Side-chain swaps in a minibinder modelled against GadX

The starting design is a helical minibinder of 78 residues, modelled with its first three helices against the HTH-type transcriptional regulator GadX from Sphingobacterium spiritivorum. All structures and outcomes described here come from computation, and none has been checked in the laboratory.

Target sequence: MEPHWLCSPIFFKKINIREHAVKKEIAQGSEPFTILRDRLICQLHRPWPALEILASEHNMSKTKFVQSFTRIFGKNYSQFYLDARMEKAAKMILEGVSISVTGMEVGYTNLGHFSKIFKRYYGISPRKYAKKKEIILAQTHPTVA

Starting binder sequence: PDYDDEELWGEELNQVGDQDASDALYLILAGDLEDALEIVADMDPEDEAVRALRAAIAEGDTEAALDRIREYLEEKLQ

In silico complex, binder last:
Amino acid sequence: MEPHWLCSPIFFKKINIREHAVKKEIAQGSEPFTILRDRLICQLHRPWPALEILASEHNMSKTKFVQSFTRIFGKNYSQFYLDARMEKAAKMILEGVSISVTGMEVGYTNLGHFSKIFKRYYGISPRKYAKKKEIILAQTHPTVA
Amino acid sequence: PDYDDEELWGEELNQVGDQDASDALYLILAGDLEDALEIVADMDPEDEAVRALRAAIAEGDTEAALDRIREYLEEKLQ
């Protein structure tokens, strides 16, 4: 499924945990949001877990969970997924994965929908993004592949 | 409206867990109503809220489209 598609947060520039908020979570005996982050970025191909389910898993009301999520990540759940899915898609395209496979691996069943969102997010279509990457790679040290 | 209105849009979208609704909202807020219409075309055609949303988008009425997608999300929250 993902032999080299990394689930490590280091590969996601927009998926950050605010250190101050994490220290407060640890002081309250909770590390679930760092585990939640890692879980979510490793299953971007699946439908979003419902907030009620996530809140229940963290023994929180939905309101408290949403507040904690936003405080920890600095963005709401929808923006988290948009950023994560688009960043993973871009990395997969840069690594030569087909646009169709890329779309499915970031949770899209409709390739046209994926292309529209990707283009809005990055300003160019996935196909043009792949072509731009080939030009950039050809201009930089092609002998060090 | 602003996609960064985290308290309102994020909570409604997260409750539904509906990627099509999230994508449609993102495109509506960006003013890309033609693309938003294609997203909504794949949503449940028997849902009256979806029909109203599609009509608002097709008419190019961004404010109505935002109102209709809010109604859709609120219905799914109940």

Binder helix 1 lies along target L51, K62, N76, Y77 and S78, while the preceding loop rests Y3 on target Q79 and L82. From helix 2, Q19 and D23 hydrogen-bond to target R85 and Y108 respectively, and Y26 and L27 lie against target I117 and R120. Helix 3 places D35 and E38 at target K116, I39 on target H113, and D42 at target N110 and H113. Each step makes one or more swaps in the template, meaning the best binder so far, and is compared with it.

Step 1 combines L13G, A30G and D61S, and the modelled interaction gets stronger. In helix 1, L13 lay against target S78, whereas glycine has no lasting contact. In helix 2, A30 touched target R120, which G30 only grazes. Loop position 61 has no steady partner in either form. The binder shifts, and its Y3 leaves target Q79 and L82. Smaller side chains may let it settle differently, but lost contacts do not explain a gain, and no single swap can be credited. All three enter the template.

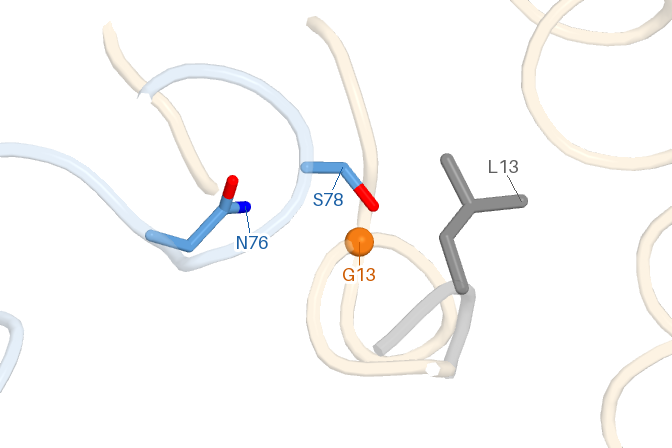
L13G near target N76 and S78, with the old binder laid onto the new pose; the old side chain is gray, the new one orange and target residues blue. Each close-up shows one of several predicted models, with close polar atoms joined by dashes; some don't hold up in repeat predictions, and the text doesn't count them.

Step 2, D5N with Y26W, scores below the template. D5 in helix 1 loses its contact with target N76 on becoming neutral asparagine. W26 keeps the tyrosine's partners, target L82, I117, R120 and Y121, but the binder moves. The larger ring may fit less comfortably, or the change at position 5 may be responsible. Neither swap is kept.

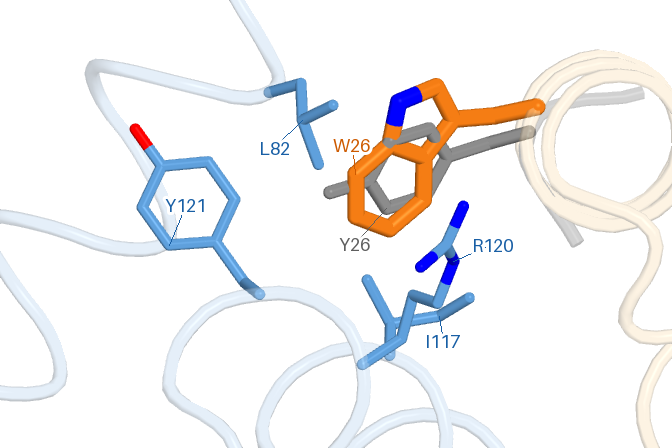
Y26W with target L82, I117, R120 and Y121.

In step 3, W9F, Q19D and E38D together come out far behind in the prediction. As the pose changes, the helix 1 ring at position 9 moves from target N76 to S78, Q79 and L82. D38 preserves the salt bridge to target K116. D19, however, loses the hydrogen bond to target R85, perhaps because aspartate is too short despite its complementary charge. Binder D23 also parts from target Y108. These helix 2 losses plausibly outweigh the new helix 1 contacts, and the template stands.

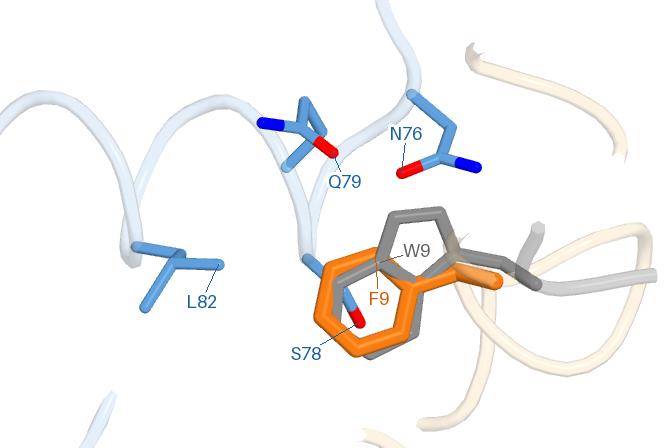
W9F with target N76, S78, Q79 and L82.

Step 4 makes the single swap I39Y, and the modelled interaction becomes much weaker. I39 in helix 3 sits against the ring of target H113, but with tyrosine there the binder cannot be placed reliably. A long aromatic side chain probably needs more room than this spot offers. Isoleucine is retained.

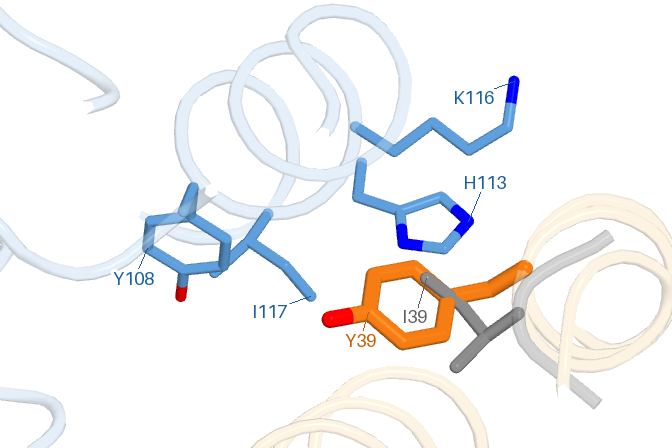
I39Y with target Y108, H113, K116 and I117.

With E12D, Q19D and D35E, step 5 scores far below the template. Beforehand, E12 in helix 1 brushes target S78, Q19 hydrogen-bonds to target R85, and D35 leans on target K116. The variant has no dependable placement and is dropped. Q19D is a suspect because it also appears in step 3, although it is not isolated in either case.

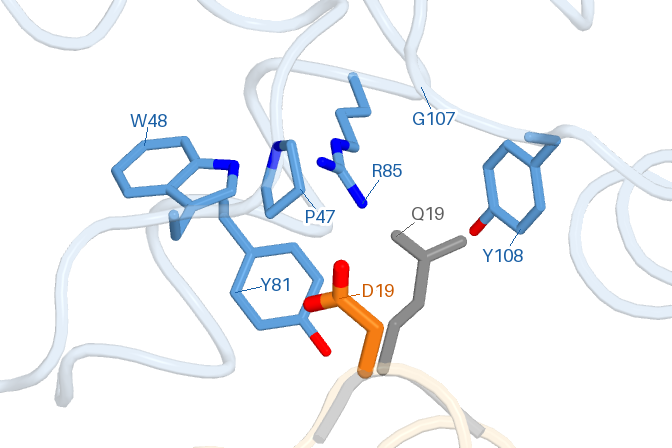
Q19D with target W48, Y81, R85 and Y108.

Step 6 brings V16I, E38V and I39E, and the predicted interaction weakens sharply. V16 in helix 1 has no stable target contact to lose. On helix 3, valine cannot reproduce the salt bridge from E38 to target K116, and glutamate puts a charge where I39 met target H113. Either could explain why no clear binding arrangement emerges. The swaps are discarded.

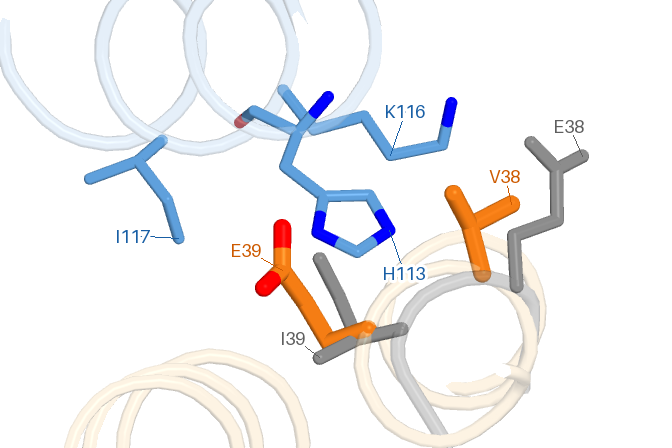
I39E and E38V near target H113, K116 and I117, with the variant laid onto the earlier design's pose.

For step 7 the swaps are D23L, L27W and E38F, which leave the design far behind in the prediction. Leucine cannot make the hydrogen bond from D23 to target Y108, tryptophan adds bulk where L27 met target I117 and R120, and phenylalanine removes the charge facing target K116. The resulting pose is too uncertain to read. Hydrophobic bulk seems a poor exchange for these polar pairings, and the template is unchanged.

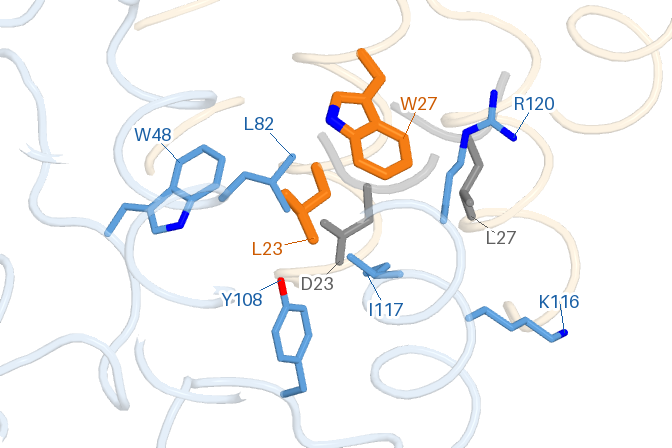
D23L and L27W with target Y108, K116, I117 and R120.

Step 8 introduces L27M, G30V and E38Q, and the modelled interaction gets weaker. M27 keeps the leucine's contacts with target I117 and R120 and also reaches K116. V30 rests on target R120 and hydrogen-bonds to it through the backbone. Q38 trades the salt bridge to target K116 for a neutral hydrogen bond. Binder Q19 gains hydrogen bonds to target W48 and Y108, while Y26 leaves target Y121. The lost charge pair may cost more than the additions return, though the swaps cannot be separated. None is adopted.

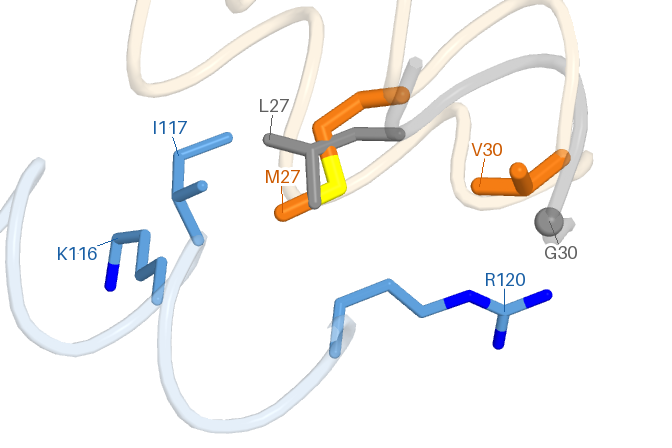
L27M and G30V with target K116, I117 and R120.

Step 9 tests D23N alone, and it scores far below the template. D23 in helix 2 hydrogen-bonds to target Y108 and lies against that residue and I117. Asparagine is almost the same size, yet the binder no longer has a well-defined position. This suggests that the carboxylate itself matters, probably as a strong acceptor for the tyrosine hydroxyl, which would also fit the result with leucine in step 7. Aspartate stays.

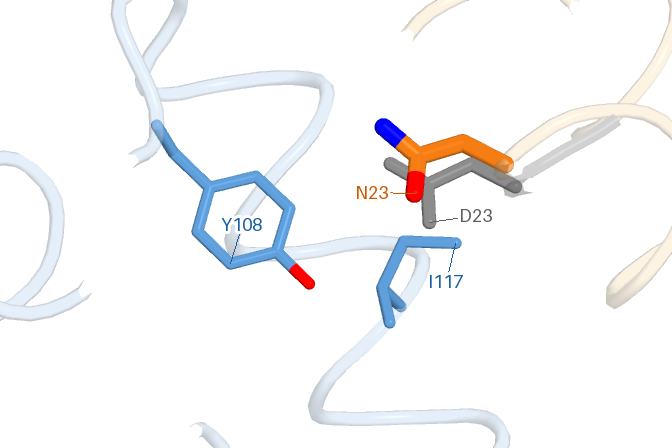
D23N with target Y108 and I117.

In step 10, G10F, D35R and I39V make the modelled interaction much weaker. G10 in helix 1 has no persistent contact, while D35 and I39 touch target K116 and H113 respectively. The new complex is too uncertain to yield contacts. Arginine could repel the lysine, valine could cover the histidine less well, and phenylalanine could crowd helix 1. All three are set aside.

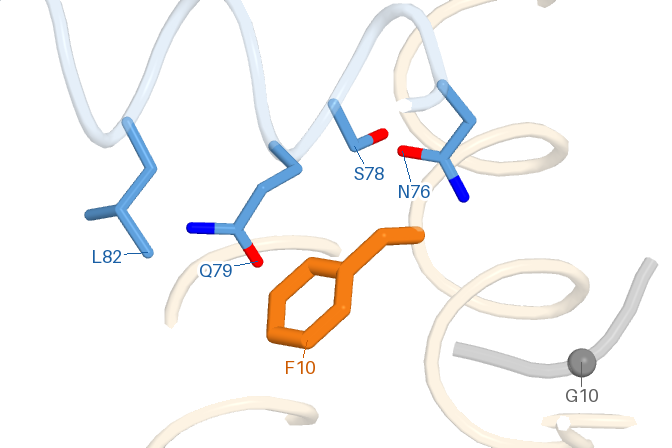
G10F near target N76, S78, Q79 and L82, with the variant laid onto the earlier design's pose.

Step 11 pairs E12F with A49S and comes out ahead in the prediction. Position 12 goes from grazing target S78 to having no steady contact, and position 49 in helix 4 has none before or after. Binder Y26 loses its contact with target Y121. The contacts do not explain the gain, and both swaps join the template.

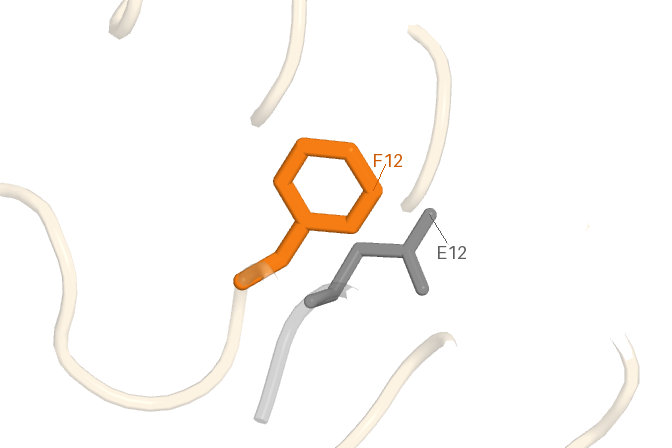
E12F, with no target residue close enough to be drawn.

With Y72F in step 12, the modelled interaction strengthens. The swap removes a hydroxyl in helix 5, where neither ring has a stable contact with the target. Elsewhere, binder N14 gains contact with target V66, Q19 settles against target W48, and S22 hydrogen-bonds to target S78, while D20 loses a hydrogen bond to target H113. The effect is presumably indirect, perhaps through the packing of the binder's own helices. F72 is carried forward.

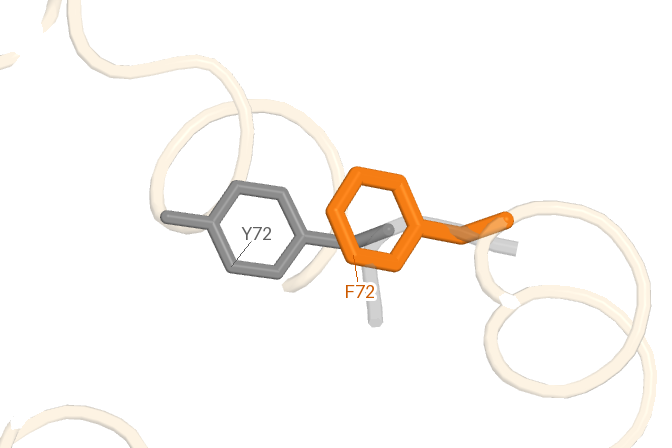
Y72F, with the old binder laid onto the new pose and no target residue close enough to be drawn.

Step 13, Y26D, falls far behind in the prediction. The tyrosine spans target L82, I117 and R120 and makes a backbone hydrogen bond to R120. Aspartate still touches target I117 and forms a salt bridge with R120, but no longer reaches L82. Hydrogen bonds from binder N14, S22 and D23 to target K62, S78 and Y108, respectively, also disappear. A charge pair apparently cannot replace a ring covering this largely nonpolar patch, so Y26 remains.

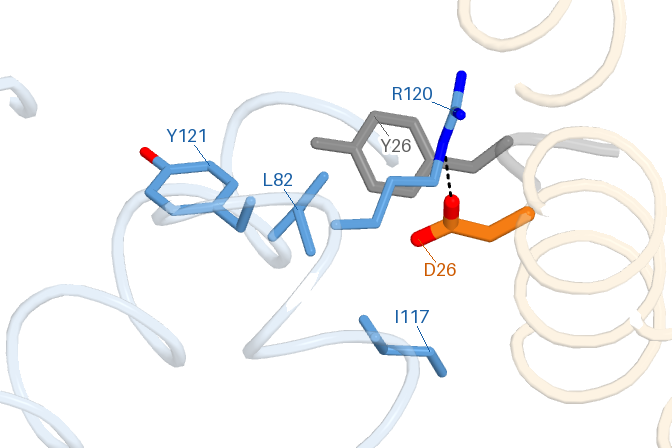
Y26D with target L82, I117, R120 and Y121.

Step 14 reverses a charge with E38R, and the design scores below the template. The salt bridge to target K116 gives way to two positive groups close together. Lost attraction and added repulsion are the likely cause, in keeping with the setbacks that accompany valine, phenylalanine and glutamine here. Glutamate is kept.

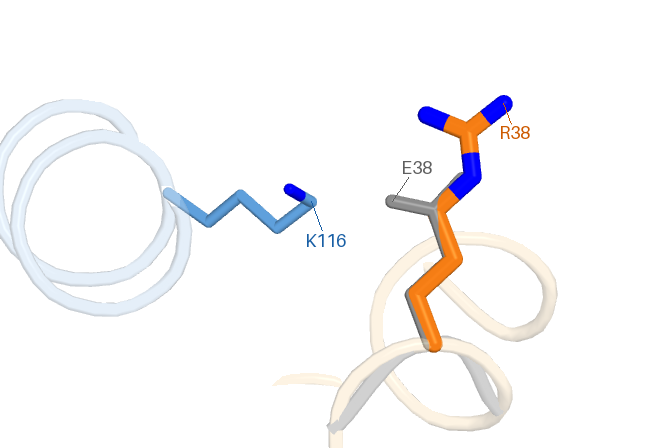
E38R with target K116.

In step 15, D35E and D42T weaken the modelled interaction. E35 lies against target K116 much as D35 did. Further along helix 3, D42 hydrogen-bonded to target N110 and H113 and rested on the histidine, whereas threonine keeps only the hydrogen bond to H113. Binder L27 also loses touch with target K116. A branched carboxylate may be better at bridging neighbouring polar groups, but D35E could share the cost. Both are dropped.

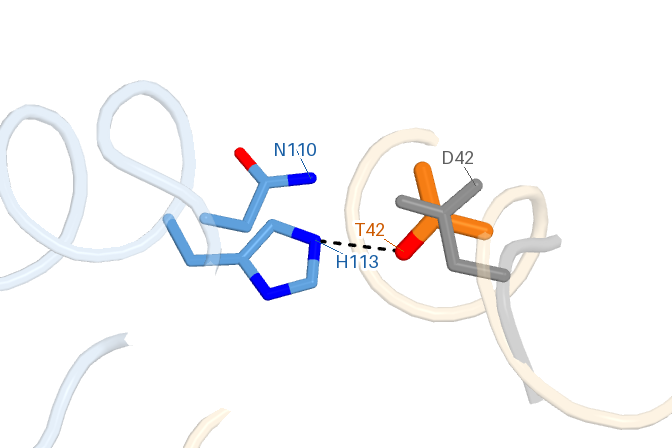
D42T with target N110 and H113.

Step 16 makes I39E on its own, and the result scores far below the template. E39 stays against target H113 and adds a hydrogen bond to it, while binder D35 gains a salt bridge to target K116. However, binder E38 loses its own bridge to that lysine, D23 loses its hydrogen bond to target Y108, and L27 leaves target R120. Partly burying a charge here seems to disturb the surrounding pairings. The template keeps I39.

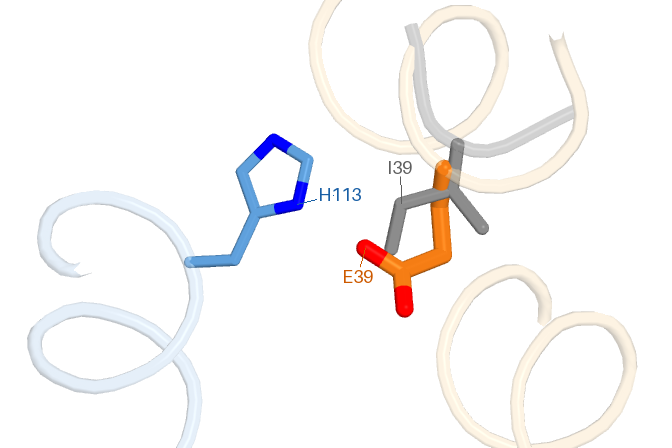
I39E with target H113, with the old binder laid onto the new pose.

Step 17 combines N14S and G30H, and the modelled interaction is essentially unchanged. N14 in helix 1 lay against target L51 and V66, with a backbone hydrogen bond to target K62, but serine only skims this patch. H30 makes fuller contact with target R120 than glycine did, and binder D32 forms a salt bridge with that arginine. Meanwhile, binder Y26 loses its contact with target I117 and its hydrogen bond to R120. Gains and losses may cancel, and the template is retained.

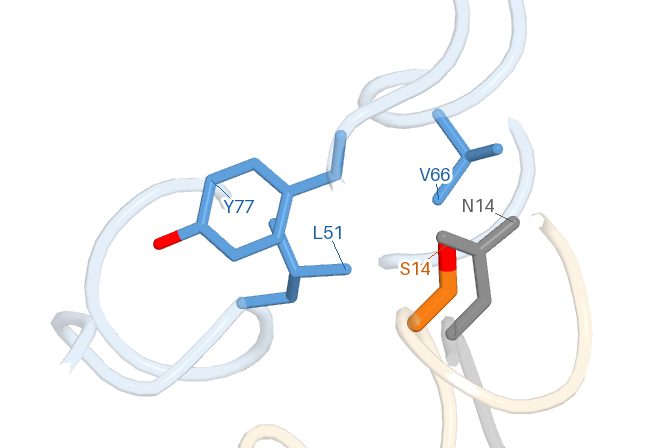
N14S with target L51, V66 and Y77.

The best design overall is the one from step 12, carrying E12F, L13G, A30G, A49S, D61S and Y72F. It comes out far ahead of the starting design in the prediction, and its interface is modelled with confidence.

Final binder sequence: PDYDDEELWGEFGNQVGDQDASDALYLILGGDLEDALEIVADMDPEDESVRALRAAIAEGSTEAALDRIREFLEEKLQ

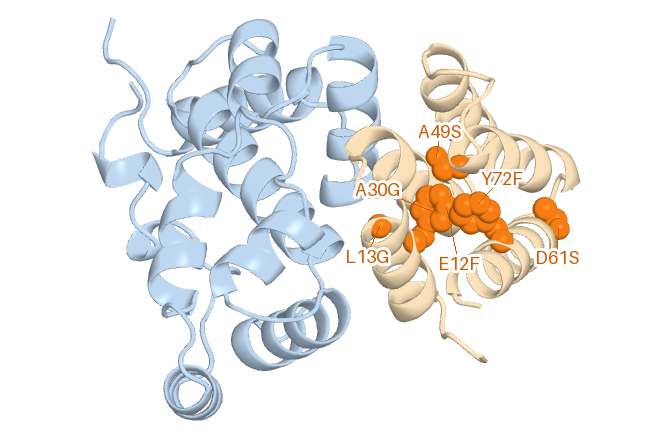
The whole final complex, with the target in pale blue, the binder in pale orange and side chains that differ from the start as orange spheres.

The predictions favor a binder whose helices 2 and 3 match the target in both size and charge. Single swaps give the clearest support for aspartate at 23 facing target Y108, a ring at 26 over target L82, I117 and R120, a medium-sized nonpolar side chain at 39 against target H113, and an acid at 38 beside target K116. Tyrosine and isoleucine are the preferred choices among those tried at 26 and 39. Combined swaps suggest, less firmly, keeping Q19 at target W48 and R85, L27 at target I117 and R120, D35 at target K116, and D42 between target N110 and H113. Binder W9 on target S78, Q79 and L82, N14 near target L51 and V66, and S22 at target W48 and S78 complete the interface.

The models disfavor neutralizing binder D23, placing a positive charge beside target K116, putting a large ring or an acid at 39, and exchanging the ring at 26 for a short acid. A new hydrogen bond or salt bridge is not enough when established ones are lost around it. The predicted gains come from swaps at the edge of the interface or away from it, with the central side chains left intact.